# Designing a nanobody against a streptococcal DUF1934 protein

A methionine in a proline-rich loop marks the chosen site on this DUF1934 domain-containing protein from Streptococcus. Beside it lie strands bearing aromatic, aliphatic and acidic side chains.

Target sequence: MKLQLTNHIRFGDETEIIQEIHDCEWREKGGYQYLIYQNTDKEKVVIKYNETELTMSRFSNPQSIMKFFAGKKVLIALPTPMGVQQFLTDTSHYHLDCSCQKLDLHYHLLQAQTEMLFASYHLELSWD

Starting nanobody: QVQLQESGGGLVQAGGSLRVSCAASGRTSSIKVMAWFRQAPGKEREFLAAMTKYGIALYGDSVRGRFTISRDYAKNSVDLQLDGLRPEDTAVYYCAALRRFLYGSSYGDFDYWGQGTQVTVSS

Predicted starting complex, target first:
Amino acid sequence: MKLQLTNHIRFGDETEIIQEIHDCEWREKGGYQYLIYQNTDKEKVVIKYNETELTMSRFSNPQSIMKFFAGKKVLIALPTPMGVQQFLTDTSHYHLDCSCQKLDLHYHLLQAQTEMLFASYHLELSWD
Amino acid sequence: QVQLQESGGGLVQAGGSLRVSCAASGRTSSIKVMAWFRQAPGKEREFLAAMTKYGIALYGDSVRGRFTISRDYAKNSVDLQLDGLRPEDTAVYYCAALRRFLYGSSYGDFDYWGQGTQVTVSS
């Protein structure tokens, strides 16, 4: 099974498109679905999702966990080369199409202390 | 390539202030973040502050409220104002530059480092 992640990232007036294609496993447990793959650094990544929420866990040291709830702000702590930084994910669009095996997620990263916009993201997941 | 040149270090009394500056030269158009770190002898390198290409500032927890990062677009430099200095702030202060955006679960490492400038705080 192949997972394609396409992320359109807006940072100020610049836009970047990042595309990743990985071999993945799909699983279902406890009302959630899971996509499990290894990234280019050979770290395990688990995407846990349902109709309204998604959690992306990267098993790095320290572990990176990003959480998204449809229409909500969620506090996350993100390990970066600038140390652990606190952000809010502010999810404006969340659409799961189970029949097409696609998930579309639009969010802002906001600085937690100020709620100032750090960057905007359109993340598209496709698996087959 | 990019070259980073720090300046403004020196000796200062406790409670005093210094301003350190980092000038970038070379192929600077690809730089997304410029940052300040410090390293005291026998200590790990510590993140202090960063400034993105578009003016977003990030601070380390230990220096929030005492240090202020700013950008001088005319000089293509990033400055760190060091206020309320204490003897434990004594370190070599390094400038660094990052070319890659933060995206998803992946982050780049800082690509370029300056040689550092010494800040010494006497009691």

Residues are numbered sequentially along each chain, not by an antibody scheme. All structures and changes in binding were computed from modelled interfaces, and none was measured. Each variant was built on the best design so far, called the reference, and compared with it.

1. The first variant combined A50P and Y59R in CDR2 with F110L in CDR3. Ala50 had grazed the target's Met82 and Tyr59 its Gln85, while Phe110 lay against Pro81 and Met82. The prediction was that binding went down. Arg59 made a backbone hydrogen bond to Gln85, but Leu110 kept only Pro81, and CDR2 lost contacts elsewhere. Poorer coverage of the methionine may have contributed.

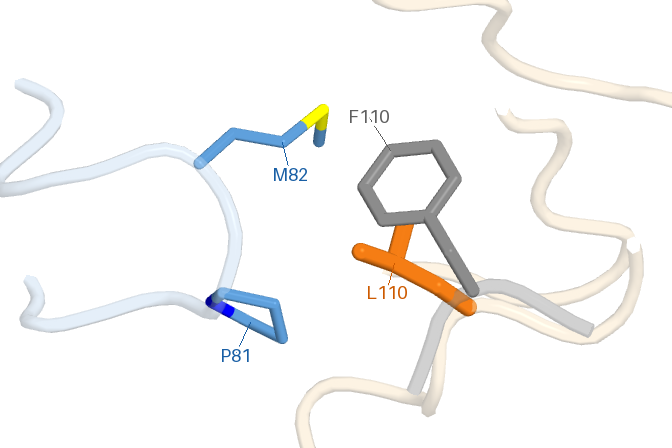
F110L beside target Pro81 and Met82, with the old side chain gray, the new one orange and target residues blue. Throughout, dashed lines are the polar contacts of just the one model drawn; only those that persist from model to model count as bonds in the text.

2. Y54L and A57Y in CDR2 were joined by L102A in CDR3. Tyr54 had covered target Phe11, Gly12 and Glu14, hydrogen-bonding to the last. Ala57 and Leu102 made backbone hydrogen bonds to target Gln111 and Tyr121, respectively, and Leu102 also touched Phe118. Relative to the reference, the modelled variant was an equivalent binder. Those hydrogen bonds disappeared, but Leu54 still covered Phe11 and Gly12. A new salt bridge from binder Arg100 to target Glu16 perhaps compensated.

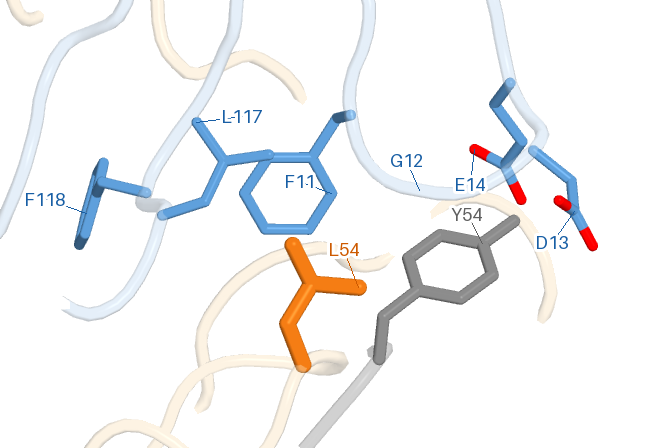
Y54L with target Phe11, Gly12, Asp13 and Glu14.

3. F101Y, L102G and Y107G all fell in CDR3. Phe101 had brushed target Phe11, Leu102 met Phe118 and Tyr121, and the binder's Tyr107 lay along Leu78 to Pro81. With these replacements, the complex was expected to be far less stable. No reliable pose emerged, so no contacts could be read. The glycines may have made the loop too flexible.

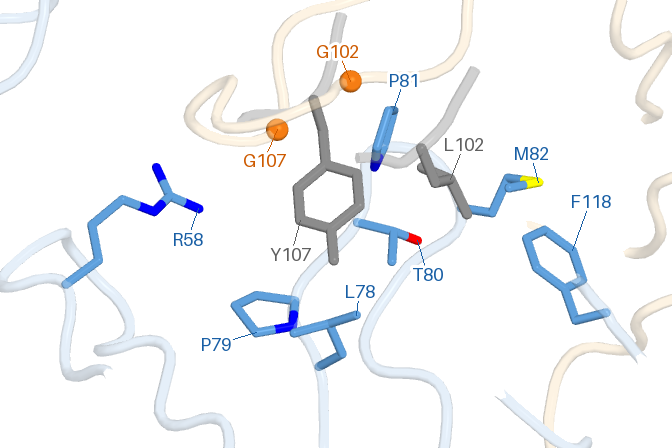
Y107G and L102G, laid onto the earlier design's pose, with target Leu78 to Met82 and Phe118.

4. Y103M and S105P altered the middle of CDR3. Tyr103 had rested on target Ile9 and Ile18, and Ser105 made a backbone hydrogen bond to target Arg58. According to the model, binding decreased. Met103 reached Phe87, Leu109, Phe118 and Tyr121 instead of the isoleucines, while Pro105 lost the hydrogen bond. The new packing apparently did not repay what was given up.

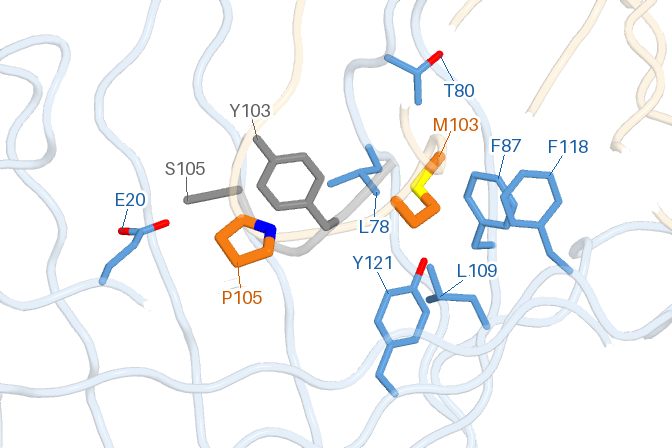
Y103M and S105P with target residues including Phe87, Leu109, Phe118 and Tyr121.

5. L58P in CDR2 was paired with L102I. Leu58 had contacted target Met82 and Gln111, and Leu102 Phe118 and Tyr121. This sequence was predicted to bind far more loosely, and could not be placed with confidence. Proline may have distorted the CDR2 strand, or isoleucine's branching may have strained CDR3.

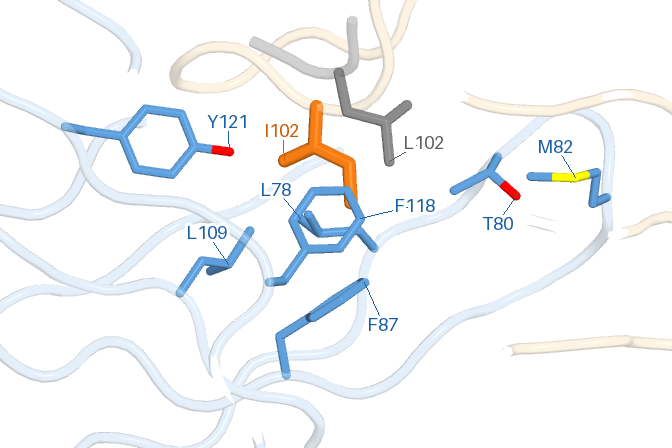
L102I among target residues including Leu78, Phe118 and Tyr121.

6. T52S removed a methyl group from a CDR2 residue that touched target Phe118. The computed binding stayed about level. Ser52 had no persistent contact, suggesting that this small patch of packing contributed little.

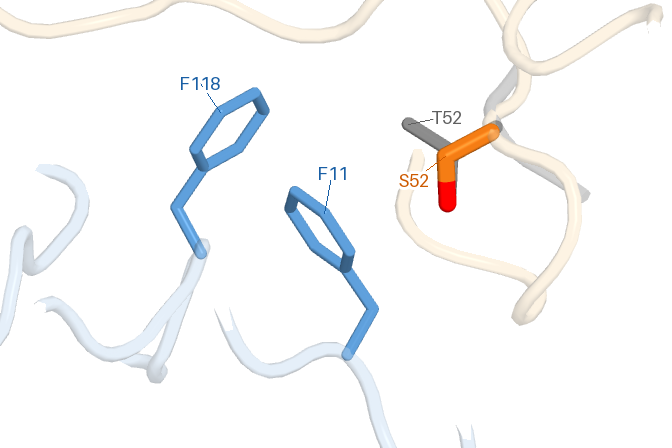
T52S with target Phe11 and Phe118.

7. L58H and Y59R replaced the leucine against target Met82 and Gln111 and the tyrosine near Gln85. The result was a poorer predicted binder than the reference. His58 hydrogen-bonded to Gln85 and touched Phe87 but left Met82, and Arg59 found no lasting partner. A polar ring may suit this largely hydrophobic patch poorly, although Arg59 could share the blame.

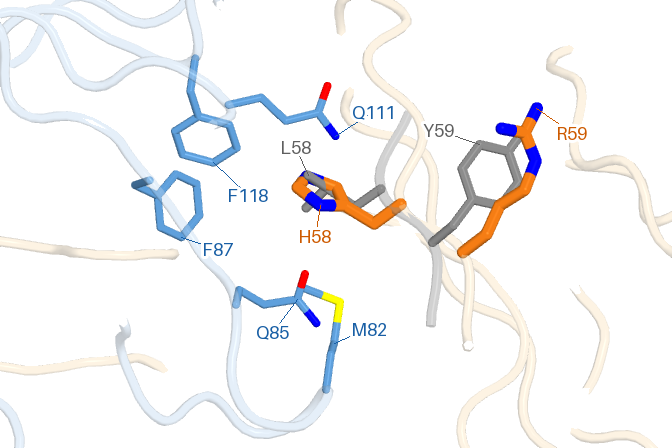
L58H and Y59R with target Met82, Gln85, Phe87, Gln111 and Phe118.

8. F101P replaced the CDR3 ring that had only skimmed target Phe11. The modelled complex became far more stable, and this variant became the reference. Pro101 itself made no steady contact, but the pose shifted. Binder Tyr54 moved its hydrogen bond from Glu14 to Glu16, Arg64 reached Gln113, and Tyr103 gained a backbone hydrogen bond to Tyr121. Proline restricts backbone rotation, so it probably helped by shaping the loop.

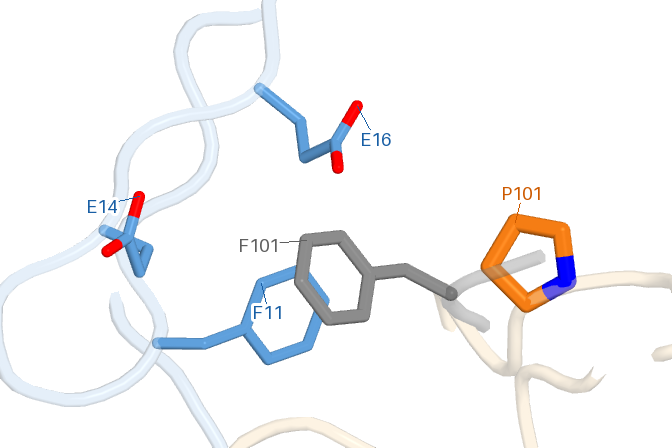
F101P with target Phe11, Glu14 and Glu16.

9. L58F, Y103N and G104P came together. Leu58 now touched target Gln111 and Phe118. Tyr103 spanned Ile9, Phe11, Glu16 and Ile18 and bonded to Tyr121, while Gly104 lay loosely near Leu78 to Thr80 and Tyr121. The model indicated increased binding, and all three were carried forward. In another shifted pose, Phe58 added Met82, Gln85 and Phe87, Asn103 kept the isoleucines, and Pro104 met Met66 and Tyr121. Binder Lys32 also formed a salt bridge with Glu16. Fuller hydrophobic packing and a stiffer loop were plausible causes, though no replacement was isolated.

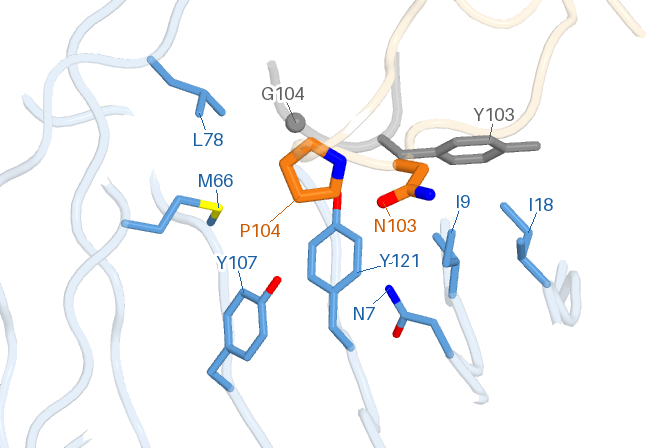
Y103N and G104P with target residues including Ile9, Ile18, Met66 and Tyr121.

10. P101Y and S105Y put aromatic rings into CDR3. Pro101 by now rested on target Glu16 and Ile18, and Ser105 made its backbone hydrogen bond to Arg58. The sequence was expected to bind more loosely. Tyr101 reached Ile9, Phe11, Glu14 and Glu16, and Tyr105 reached Asn7, Met56 and Leu123, but the Lys32 salt bridge to Glu16 broke. Broader contact seemingly could not replace the proline's constraint.

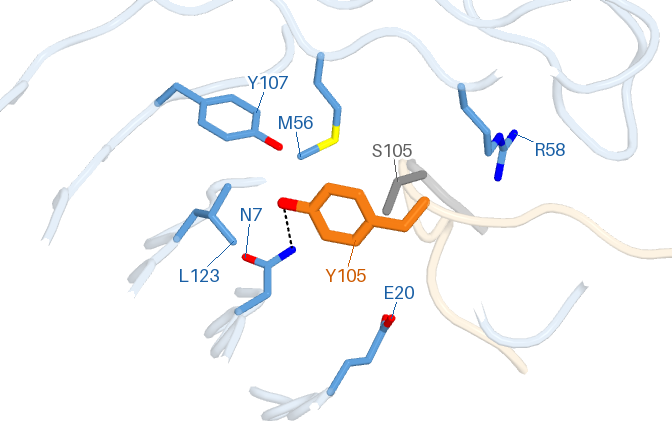
S105Y with target residues including Asn7, Met56, Arg58 and Leu123.

11. A57I and S105N changed residues that made backbone hydrogen bonds to target Gln111 and Arg58, respectively. Predicted binding went up, and this became the reference. Ile57 kept its bond, while Asn105 exchanged Arg58 for packing on Met56. The neighbouring binder residues Ile56 and Pro104 gained Phe118 and Leu78, so both loops may have settled more closely.

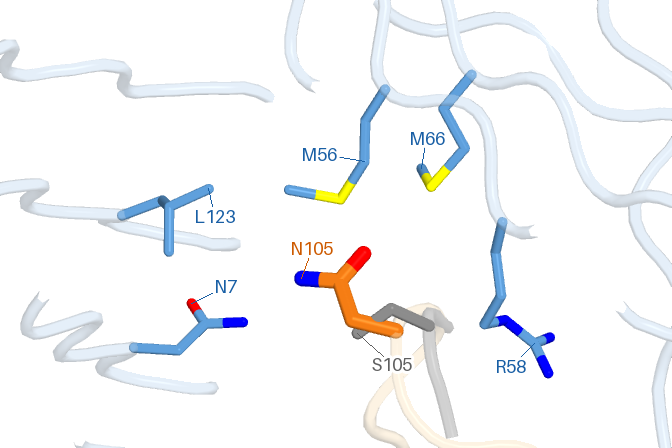
S105N with target residues including Asn7, Met56 and Arg58.

12. Y54W enlarged the ring over target Phe11 and Gly12, and S106T changed a CDR3 serine in slight contact with Thr40 and Asp41. Against the reference, this was a far poorer binder in the model. Trp54 touched the same residues and Thr106 remained marginal, so their own contacts explained little. Elsewhere, binder Lys32 lost Glu16, Lys53 lost Phe11 and Pro101 lost Ile18, suggesting that added bulk had disturbed the fit.

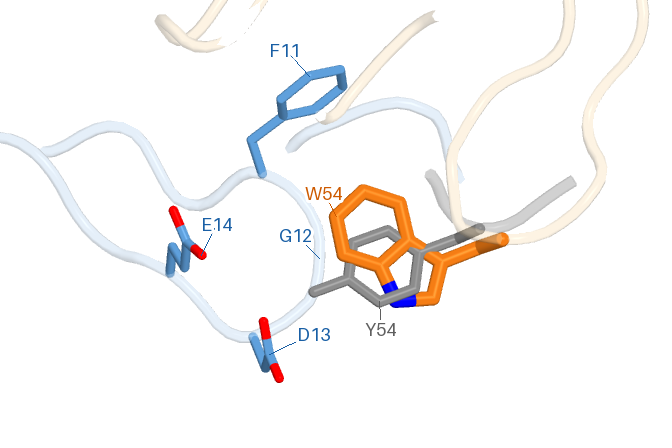
Y54W with target Phe11 to Glu14.

13. P101W and P104G removed the prolines lying against target Glu16 and Ile18 and against Met66, Leu78 and Tyr121. The complex was predicted to be far less stable. Both new residues made only glancing contacts, and the Lys32 salt bridge to Glu16 was lost again. The loop had probably lost both rigidity and packing.

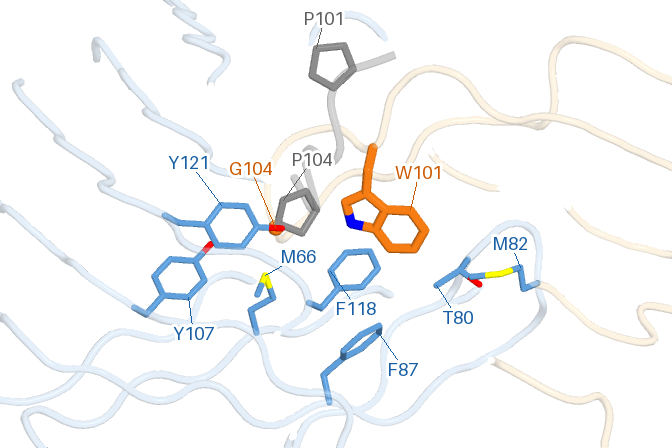
P104G and P101W with target residues including Met66, Phe118 and Tyr121.

14. F58I, L102G and F110M replaced three hydrophobic residues. Phe58 had covered target Met82, Gln85, Phe87, Gln111 and Phe118. Leu102 touched Phe11 and Phe118, and Phe110 touched Pro81 and Met82. Computed binding decreased sharply. Ile58 only grazed its patch, Gly102 kept just the backbone bond to Tyr121, and Met110 retained only Pro81. The combined loss of nonpolar contact was the likely cause.

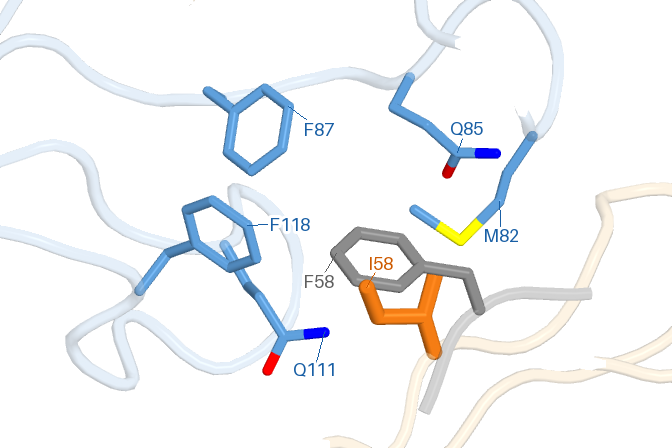
F58I with target Met82, Gln85, Phe87, Gln111 and Phe118.

15. Y54F removed the hydroxyl from the ring over target Phe11 and Gly12. The sequence was predicted to bind about as tightly as before, and the reference stood. Phe54 made the same contacts, so the hydroxyl appeared dispensable.

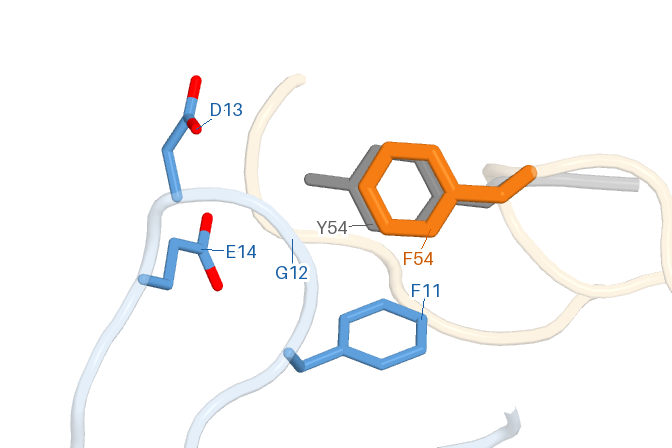
Y54F with target Phe11 to Glu14.

16. Y107A and G108L changed the binder's tyrosine along target Pro79, Thr80 and Pro81 and the glycine just within reach of Pro81. Modelled binding was essentially flat, and neither was retained. Ala107 left that loop, but Leu108 now lay against Pro81, perhaps standing in for the lost ring.

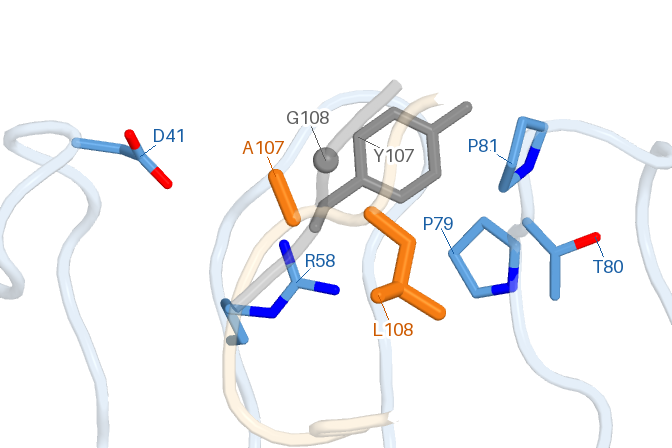
Y107A and G108L with target Asp41, Arg58 and Pro79 to Pro81.

The best design was variant 11, carrying A57I, L58F, F101P, Y103N, G104P and S105N. Its interface was modelled with confidence, and its predicted binding was far better than that of the starting nanobody.

Final sequence: QVQLQESGGGLVQAGGSLRVSCAASGRTSSIKVMAWFRQAPGKEREFLAAMTKYGIIFYGDSVRGRFTISRDYAKNSVDLQLDGLRPEDTAVYYCAALRRPLNPNSYGDFDYWGQGTQVTVSS

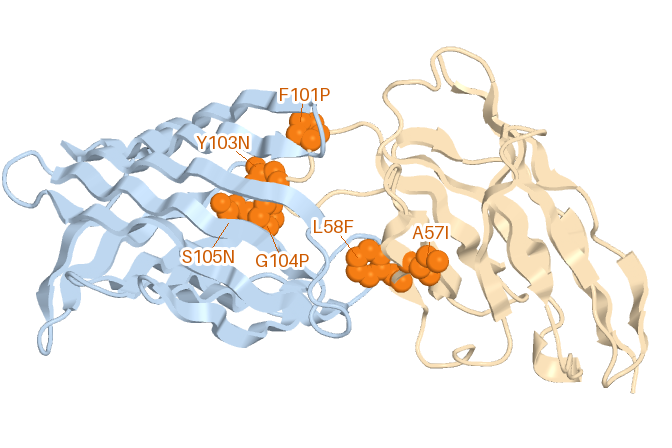
The final complex, with the target pale blue, the binder pale orange and side chains that differ from the start shown as orange spheres.

The predictions favor a binder that covers this target's hydrophobic surface with a constrained CDR3. Proline at binder position 101 had the clearest support, and proline at 104 fitted against target Met66, Leu78 and Tyr121. Phenylalanines at binder positions 58 and 110 covered the Met82 region, with Leu102 against Phe11 and Phe118, although none was tested alone. Isoleucine at 57 and asparagines at 103 and 105 likewise arrived with other replacements.

Among polar contacts, the favored design kept backbone hydrogen bonds to target Gln111 and Tyr121 and salt bridges from binder Lys32 and Lys53 to Glu16 and Glu14. Position 54 accepted tyrosine or phenylalanine over target Phe11, and positions 52 and 107 showed some latitude. The predictions argue against large aromatics at 101, glycine at 102 or 104, proline, histidine or isoleucine at 58, and tryptophan at 54, with the caution that each of these was tried only in combination.